# Designing a minibinder for a PAS domain-containing protein

The target is a PAS domain-containing protein from Rhodospirillales, possibly one domain of it.

Target sequence: MTYQRLTSEDFLERCSLRTAALYRYWSKKKCGRKLPRRCDIDPVEMKPWLPGIVLVDVKPARKIVYRVVGTAVCQHRGFDPTGRPVEEGLYGNVREEVLENYRLAIDEQSIVFDYDSTPSRSGFAREIGTLFLPLSSSGERVDQVLIYQDIEPLPLR

Starting binder: QKKVTKEDLKNIKLILKFYGDDVFAELLDDETKKKFKKLERKLEDEDEDDEADNNEFLKIVIDVFSSYLKKHSDVEDDHFKSFYRYIKELLKNR

This is the structural model for those sequences.
């Protein structure tokens, strides 16, 4: 498994058209600020992405909790983690990489895109990549992260 | 008479979570809260596809957001206006 993490717009050369379109939507919503506020993101406009969307709240003491989890994400994971802390489902080497993605998004206020450059196929669906987009209602700290898991249904053959 | 699809209902539920439950809690009286929770439970039952229940749920959502927009008639609430239009379009069969 060849995990890759990108924190610059170079990820646009690697991601799907849907992921690129969401990044451009998020970037447009900055409106001169460093980061968009959650209230600048219109979930009705986001309907094309909603099945793959995750929204997390960043609460005091770095408590990160699932607020919105799209149906394709729930199906891919096998359960609906809404309302739970993100750390409850993290173990082993995956834990370290996911926590670093959140650190970069929250502390460095950075976009993050990660993917497996040597993807393995499950029998039903494949995750192409995951985009982390920080949000800040205060303009000073990240209080939410908007995440898109680009999940490609495998064709029946 | 158009039917609201299951995908439309899933989208509506996710969109409401984006806004947060606190907005609804401020705008709902106790009777309306009970109705809304009952209908929300029914909408998660895949074996039950009652068009009247779905329409009642959507009318409650429209009433809540209409009331919110009247109380908050400033220009910065455009996102709730888009949701209000989306719900009204789903019910547009008159």
């Amino acid at each position: 498994m060849t995990y890759q993490r990108l924190t610059s717009e170079d990820f646009l050369e690697r991601c799907s058209l849907r992921t690129a379109a969401l990044y451009r939507y998020w970037s447009k919503k900055k409106c001169g600020r460093k980061l968009p506020r959650r209230c600048d993101i219109d979930p009705v406009e986001m309907k094309p992405w909603l099945p793959g969307i995750v929204l997390v709240d960043v609460k005091p003491a770095r408590k990160i909790v699932y607020r919105v989890v799209g149906t394709a994400v729930c199906q891919h994971r096998g359960f609906d983690p809404t309302g739970r802390p993100v750390e409850e489902g993290l173990y082993g080497n995956v834990r370290e990489e996911v926590l670093e993605n959140y650190r970069l998004a929250i502390d460095e206020q950075s976009i993050v895109f990660d993917y497996d450059s040597t993807p393995s196929r499950s029998g039903f669906a494949r995750e192409i990549g995951t985009l982390f987009l920080p949000l800040s209602s205060s303009g000073e700290r990240v209080d939410q992260v908007l995440i898109y898991q680009d999940i490609e249904p495998l064709p029946l053959r | 008479q158009k039917k609201v699809t299951k995908e439309d209902l899933k989208n509506i539920k996710l969109i409401l979570k984006f806004y947060g439950d606190d907005v609804f809690a401020e705008l709902l009286d106790d009777e309306t809260k009970k109705k809304f929770k009952k209908l929300e439970r029914k909408l998660e039952d895949e074996d039950e596809d009652d068009e009247a229940d779905n329409n009642e749920f959507l009318k409650i959502v429209i009433d809540v957001f209409s009331s919110y927009l009247k109380k908050h008639s400033d220009v910065e609430d455009d996102h709730f206006k888009s949701f209000y239009r989306y719900i009204k379009e789903l019910l547009k069969n008159r």

All structures and binding effects here are computed estimates, untested by experiment.

## Candidate 1

Q: What happens when the binder changes F to H at position 18 and F to V at position 83?

A: The predicted loss is large, with no reliable pose. In the incumbent, still the starting design, F18 on helix 1 nestles against target P43, M46, I53, L55 and V68, while F83 on helix 4 meets target V44. Polar histidine and small valine probably cover these nonpolar surfaces poorly.

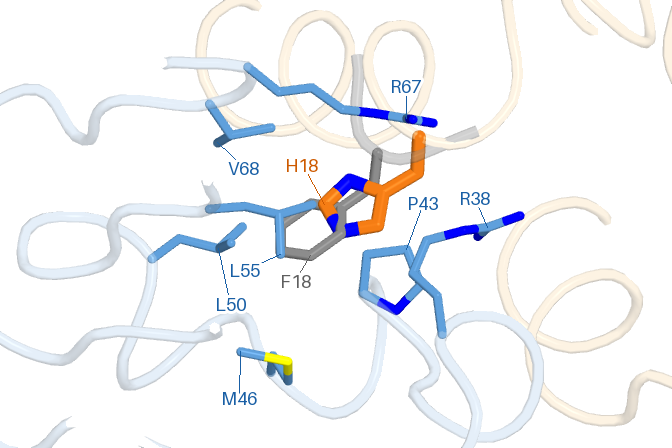
F to H at position 18, overlaid on the incumbent's pose near target P43, L55 and V68 (old side chain gray, new orange, target blue). The close-ups each come from a single predicted structure, whose polar contacts are dashed; the text follows the consensus of the predictions, so the two can differ.

## Candidate 2

Q: How about I to T at position 15 with G to D at position 20?

A: The pair is predicted to diminish binding sharply, leaving placement uncertain. Binder I15 rests on target P43, V44 and L50, a greasy patch that may suit threonine badly. Binder G20 only grazes target R67.

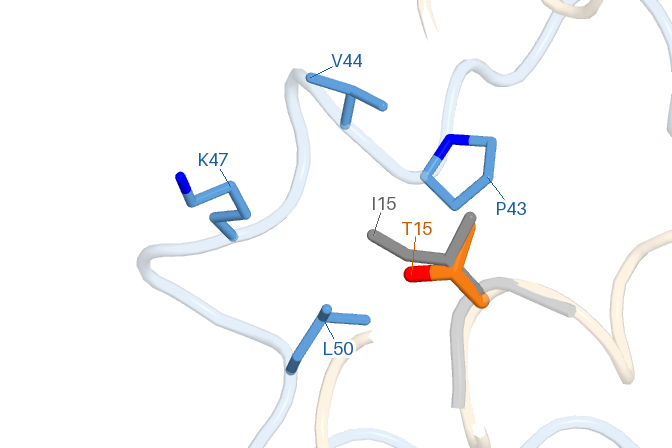
I to T at position 15, near target P43, V44 and L50.

## Candidate 3

Q: What of I to V at position 15 and F to L at position 18?

A: This is computed to be very unfavorable, without a dependable pose. Both replacements are hydrophobic but smaller, suggesting that the surface around target P43 needs filling.

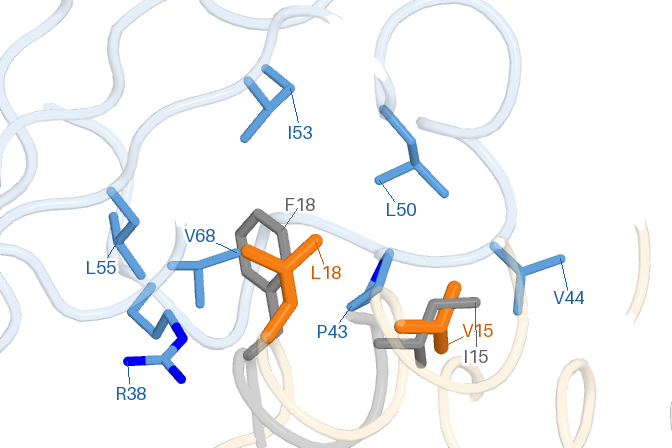
I to V at position 15 and F to L at position 18, near target P43, L50 and L55.

## Candidate 4

Q: What follows from K to F at position 17 and H to G at position 79?

A: A large predicted loss follows. Binder position 17 loses its backbone hydrogen bond to target R67. On helix 4, glycine gives up H79's hydrogen bond to the target C39 backbone and scarcely reaches D42. Either could be responsible.

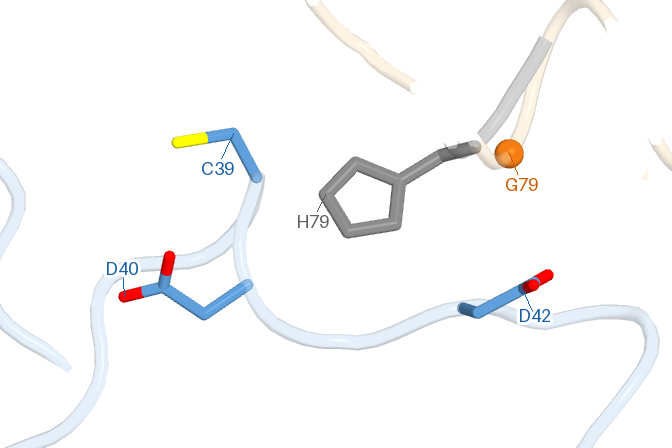
H to G at position 79, near target C39 and D42.

## Candidate 5

Q: And K to R at position 17 with Y to F at position 19?

A: Predicted binding is essentially unchanged, so the incumbent stays. Binder R17 keeps the backbone bond to target R67 and reaches T82. Binder F19 meets target P43 as tyrosine does, suggesting the hydroxyl is dispensable.

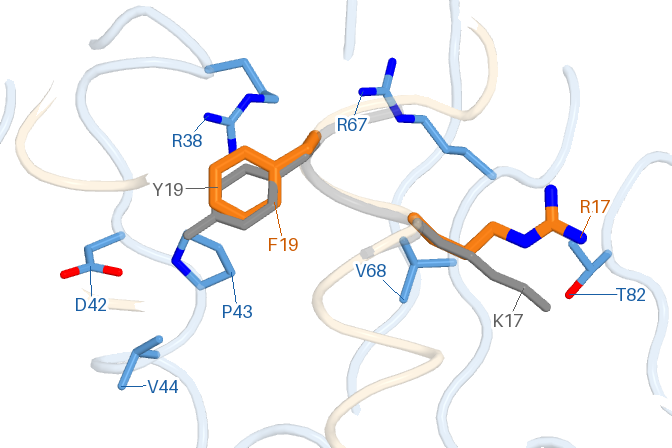
K to R at position 17 and Y to F at position 19, near target P43, R67 and T82.

## Candidate 6

Q: How do K to H at position 17 and Y to N at position 86 fare?

A: They are predicted to destabilize the complex greatly. Binder H17 lacks the bond to target R67, and N86 on helix 4 hardly reaches target V44, where tyrosine covers V44 and K47. Binder S82 also loses its hydrogen bond to target D42.

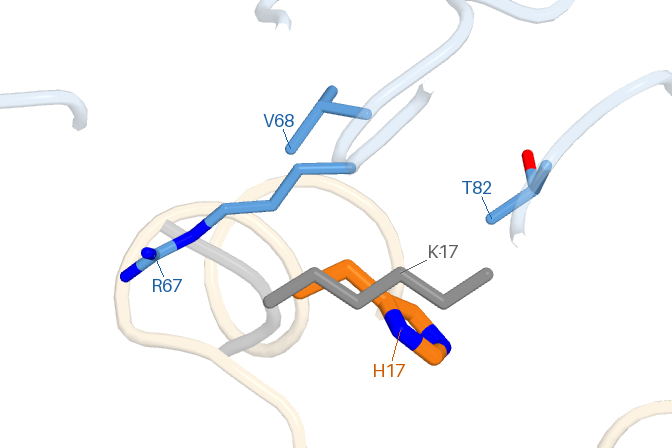
K to H at position 17, near target R67 and V68.

## Candidate 7

Q: What comes of I to V at position 12 and H to N at position 79?

A: The result is a predicted gain, and this becomes the incumbent. Binder position 12 makes no lasting target contact before or after. N79, like histidine, hydrogen-bonds to the target C39 backbone and touches D42. A compact amide may suit this loop, but the contacts do not explain the gain.

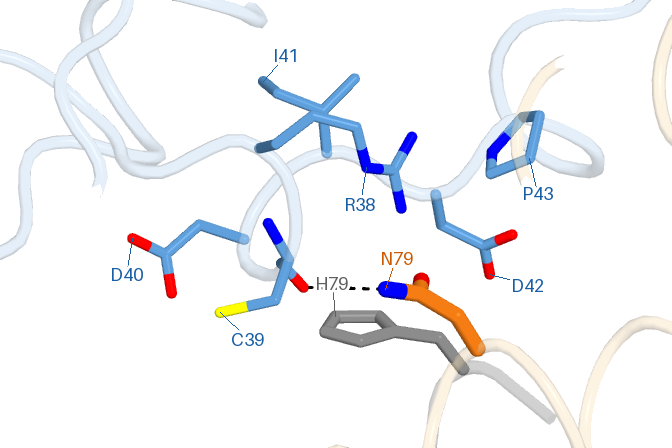
H to N at position 79, near target C39 and D42.

## Candidate 8

Q: What about F to L at position 18 with E to H at position 76?

A: Binding is predicted to diminish greatly. Binder L18 still meets target P43, L55 and V68 but misses L50, and positions 17 and 18 both lose backbone bonds to target R67. Binder loop position 76 has little contact to lose, so leucine is the likelier cause.

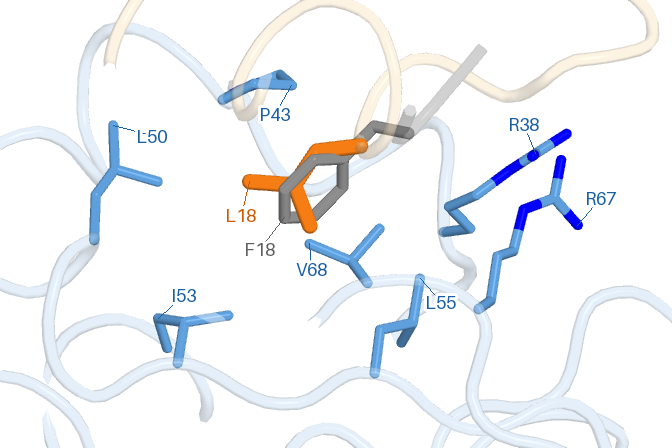
F to L at position 18, near target P43, L50 and R67.

## Candidate 9

Q: What results from K to R at position 17 and Y to F at position 86?

A: The computed effect is neutral, and neither is kept. Binder F86 preserves the packing against target V44 and K47. R17 adds a salt bridge to target D80 and a hydrogen bond to T82, while binder D77 pairs with target R38. Such polar contacts may merely replace interactions with water.

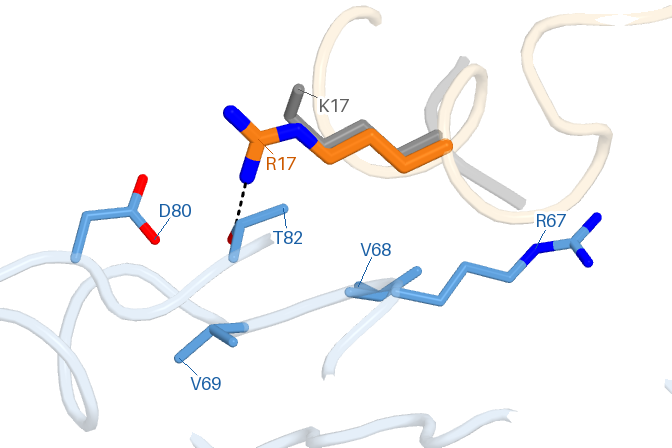
K to R at position 17, near target D80 and T82.

## Candidate 10

Q: How does the binder take I to E at position 15 and F to V at position 18?

A: The predicted loss is severe, and no convincing pose emerges. Glutamate would put a charge against target P43, V44 and L50, while valine probably leaves space beside L55 and V68.

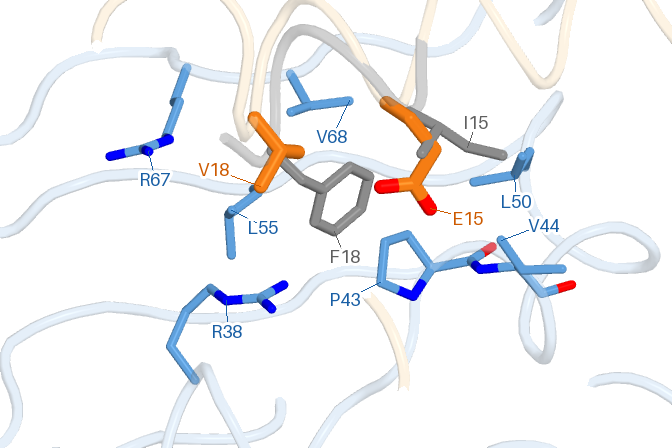
I to E at position 15 and F to V at position 18, overlaid on the incumbent's pose near target P43, L50 and L55.

## Candidate 11

Q: And K to L at position 17 with F to S at position 18?

A: These are computed to be unfavorable. Binder L17 loses its bond to target R67. S18 keeps its own and adds hydrogen bonds to target R38, which may partly offset losing the ring's hydrophobic packing.

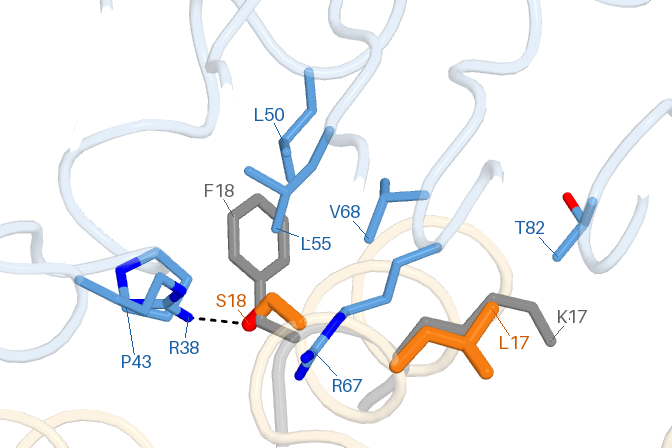
K to L at position 17 and F to S at position 18, near target R38, R67 and V68.

## Candidate 12

Q: What do F to Y at position 18 and S to W at position 82 do?

A: They are predicted to destabilize the complex strongly, with no trustworthy pose. Tyrosine may bury a hydroxyl in the target's nonpolar pocket, while bulky tryptophan could disrupt the bond between binder S82 and target D42.

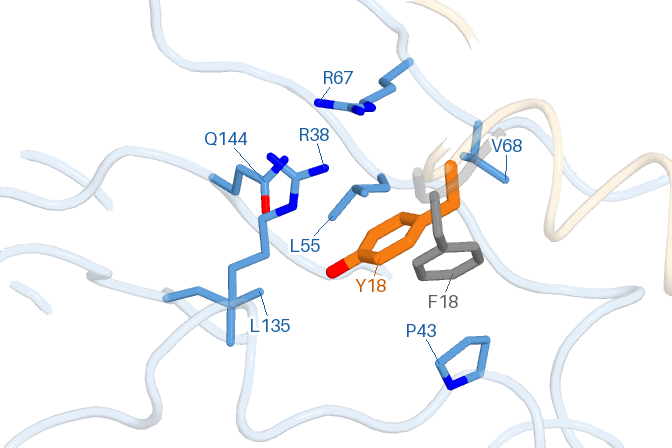
F to Y at position 18, near target P43, L55 and V68.

## Candidate 13

Q: What about I to F at position 15 and K to L at position 17?

A: A large predicted loss results. Binder F15 adds target K47 to isoleucine's contacts, but F18 loses target L50, F83 loses V44, and L17 lacks the R67 bond. The larger side chain may shift both helices.

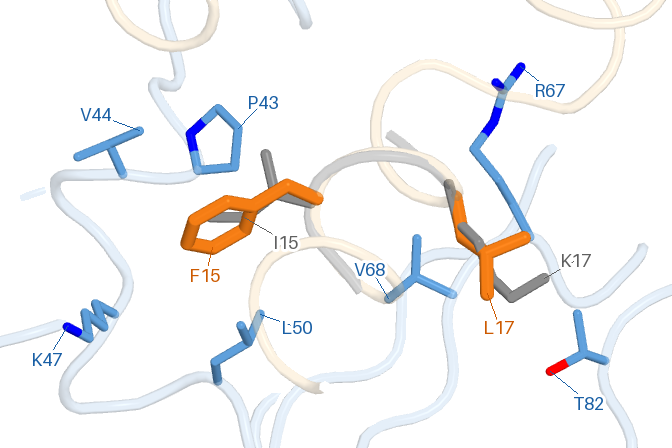
I to F at position 15 and K to L at position 17, near target K47, L50 and R67.

## Candidate 14

Q: How do N to E at position 79 and F to I at position 83 compare?

A: Predicted binding holds level, and the incumbent remains. Binder E79 trades the hydrogen bond to target C39 for a salt bridge with R38, and I83 still covers target V44. Binder K17 loses its R67 bond, so that bond alone seems not to be decisive.

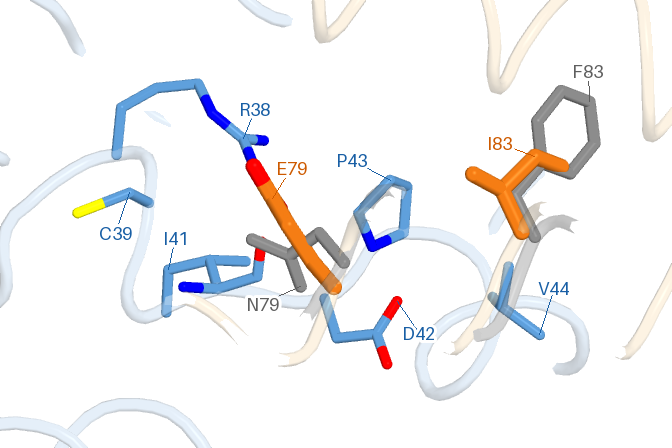
N to E at position 79 and F to I at position 83, near target R38, C39 and V44.

## Candidate 15

Q: What follows L to S at position 14 and F to R at position 18?

A: This is computed to be highly unfavorable, with the pose unresolved. Serine likely forfeits binder L14's packing against target G70, and arginine brings positive charge to a hydrophobic pocket near target R38 and R67.

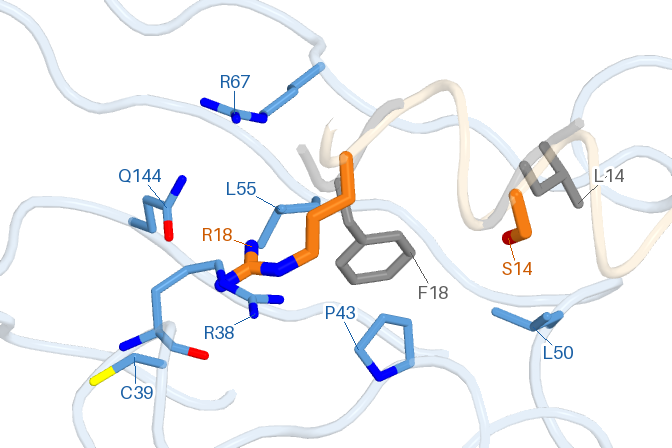
L to S at position 14 and F to R at position 18, overlaid on the incumbent's pose near target R38, L55 and R67.

## Candidate 16

Q: And S to N at position 82 with F to K at position 83?

A: Binding is predicted to diminish steeply, and no clear pose forms. Lysine replaces a hydrophobic partner of target V44 with a charged one, and asparagine may not reproduce serine's bond to target D42.

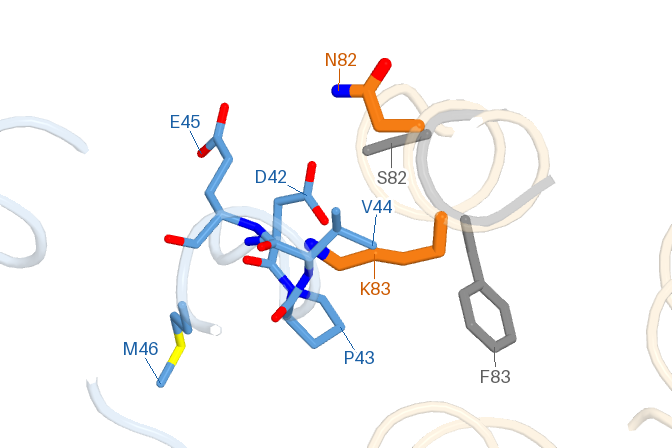
S to N at position 82 and F to K at position 83, near target D42 and V44.

## Candidate 17

Q: What comes of F to W at position 18 and Y to M at position 19?

A: They are predicted to boost binding, and both are kept. Binder W18 retains phenylalanine's contacts, reaches target I41, M46 and L146, and adds a backbone hydrogen bond involving target R38. M19 simply preserves the contact with target P43. Fuller pocket filling is the likely reason, though neither mutation is tested alone.

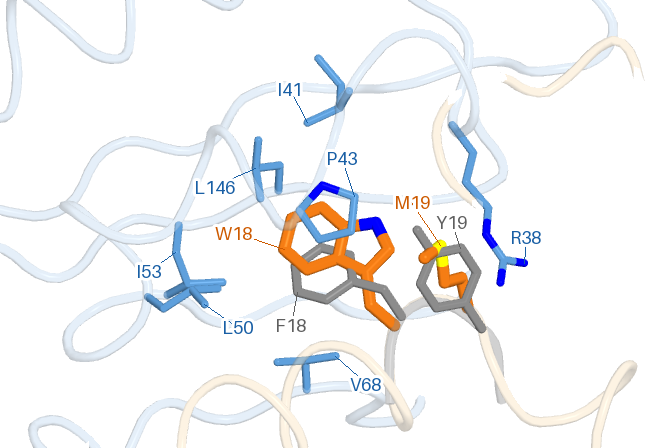
F to W at position 18 and Y to M at position 19, near target I41, P43 and L146.

## What this target wants

Candidate 17 is the best design, with a confidently modeled interface and a large predicted gain over the start. It carries V12, W18, M19 and N79.

Final binder: QKKVTKEDLKNVKLILKWMGDDVFAELLDDETKKKFKKLERKLEDEDEDDEADNNEFLKIVIDVFSSYLKKHSDVEDDNFKSFYRYIKELLKNR

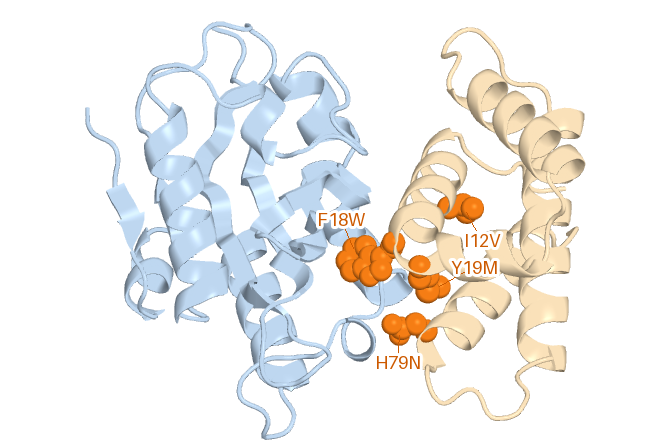
The final complex, with the target pale blue, the binder pale orange and mutated side chains as orange spheres.

Because the mutations come in pairs, these preferences are inferences. The predictions favor a large aromatic at binder position 18, especially tryptophan, in the pocket around target P43, L50, L55 and V68. They favor keeping L14 and I15, with lysine or arginine at 17 beside target R67. Position 19 accepts tyrosine, phenylalanine or methionine.

On binder helix 4, they favor asparagine at 79, though glutamate is tolerated, and serine at 82 for target D42. Target V44 is best met by phenylalanine or isoleucine at 83 and an aromatic at 86.

The changes to avoid, on these predictions, are smaller, polar or charged residues at 15 and 18, added bulk at 15 or 82, and charge at 83. Extra salt bridges at the rim bring no evident predicted gain.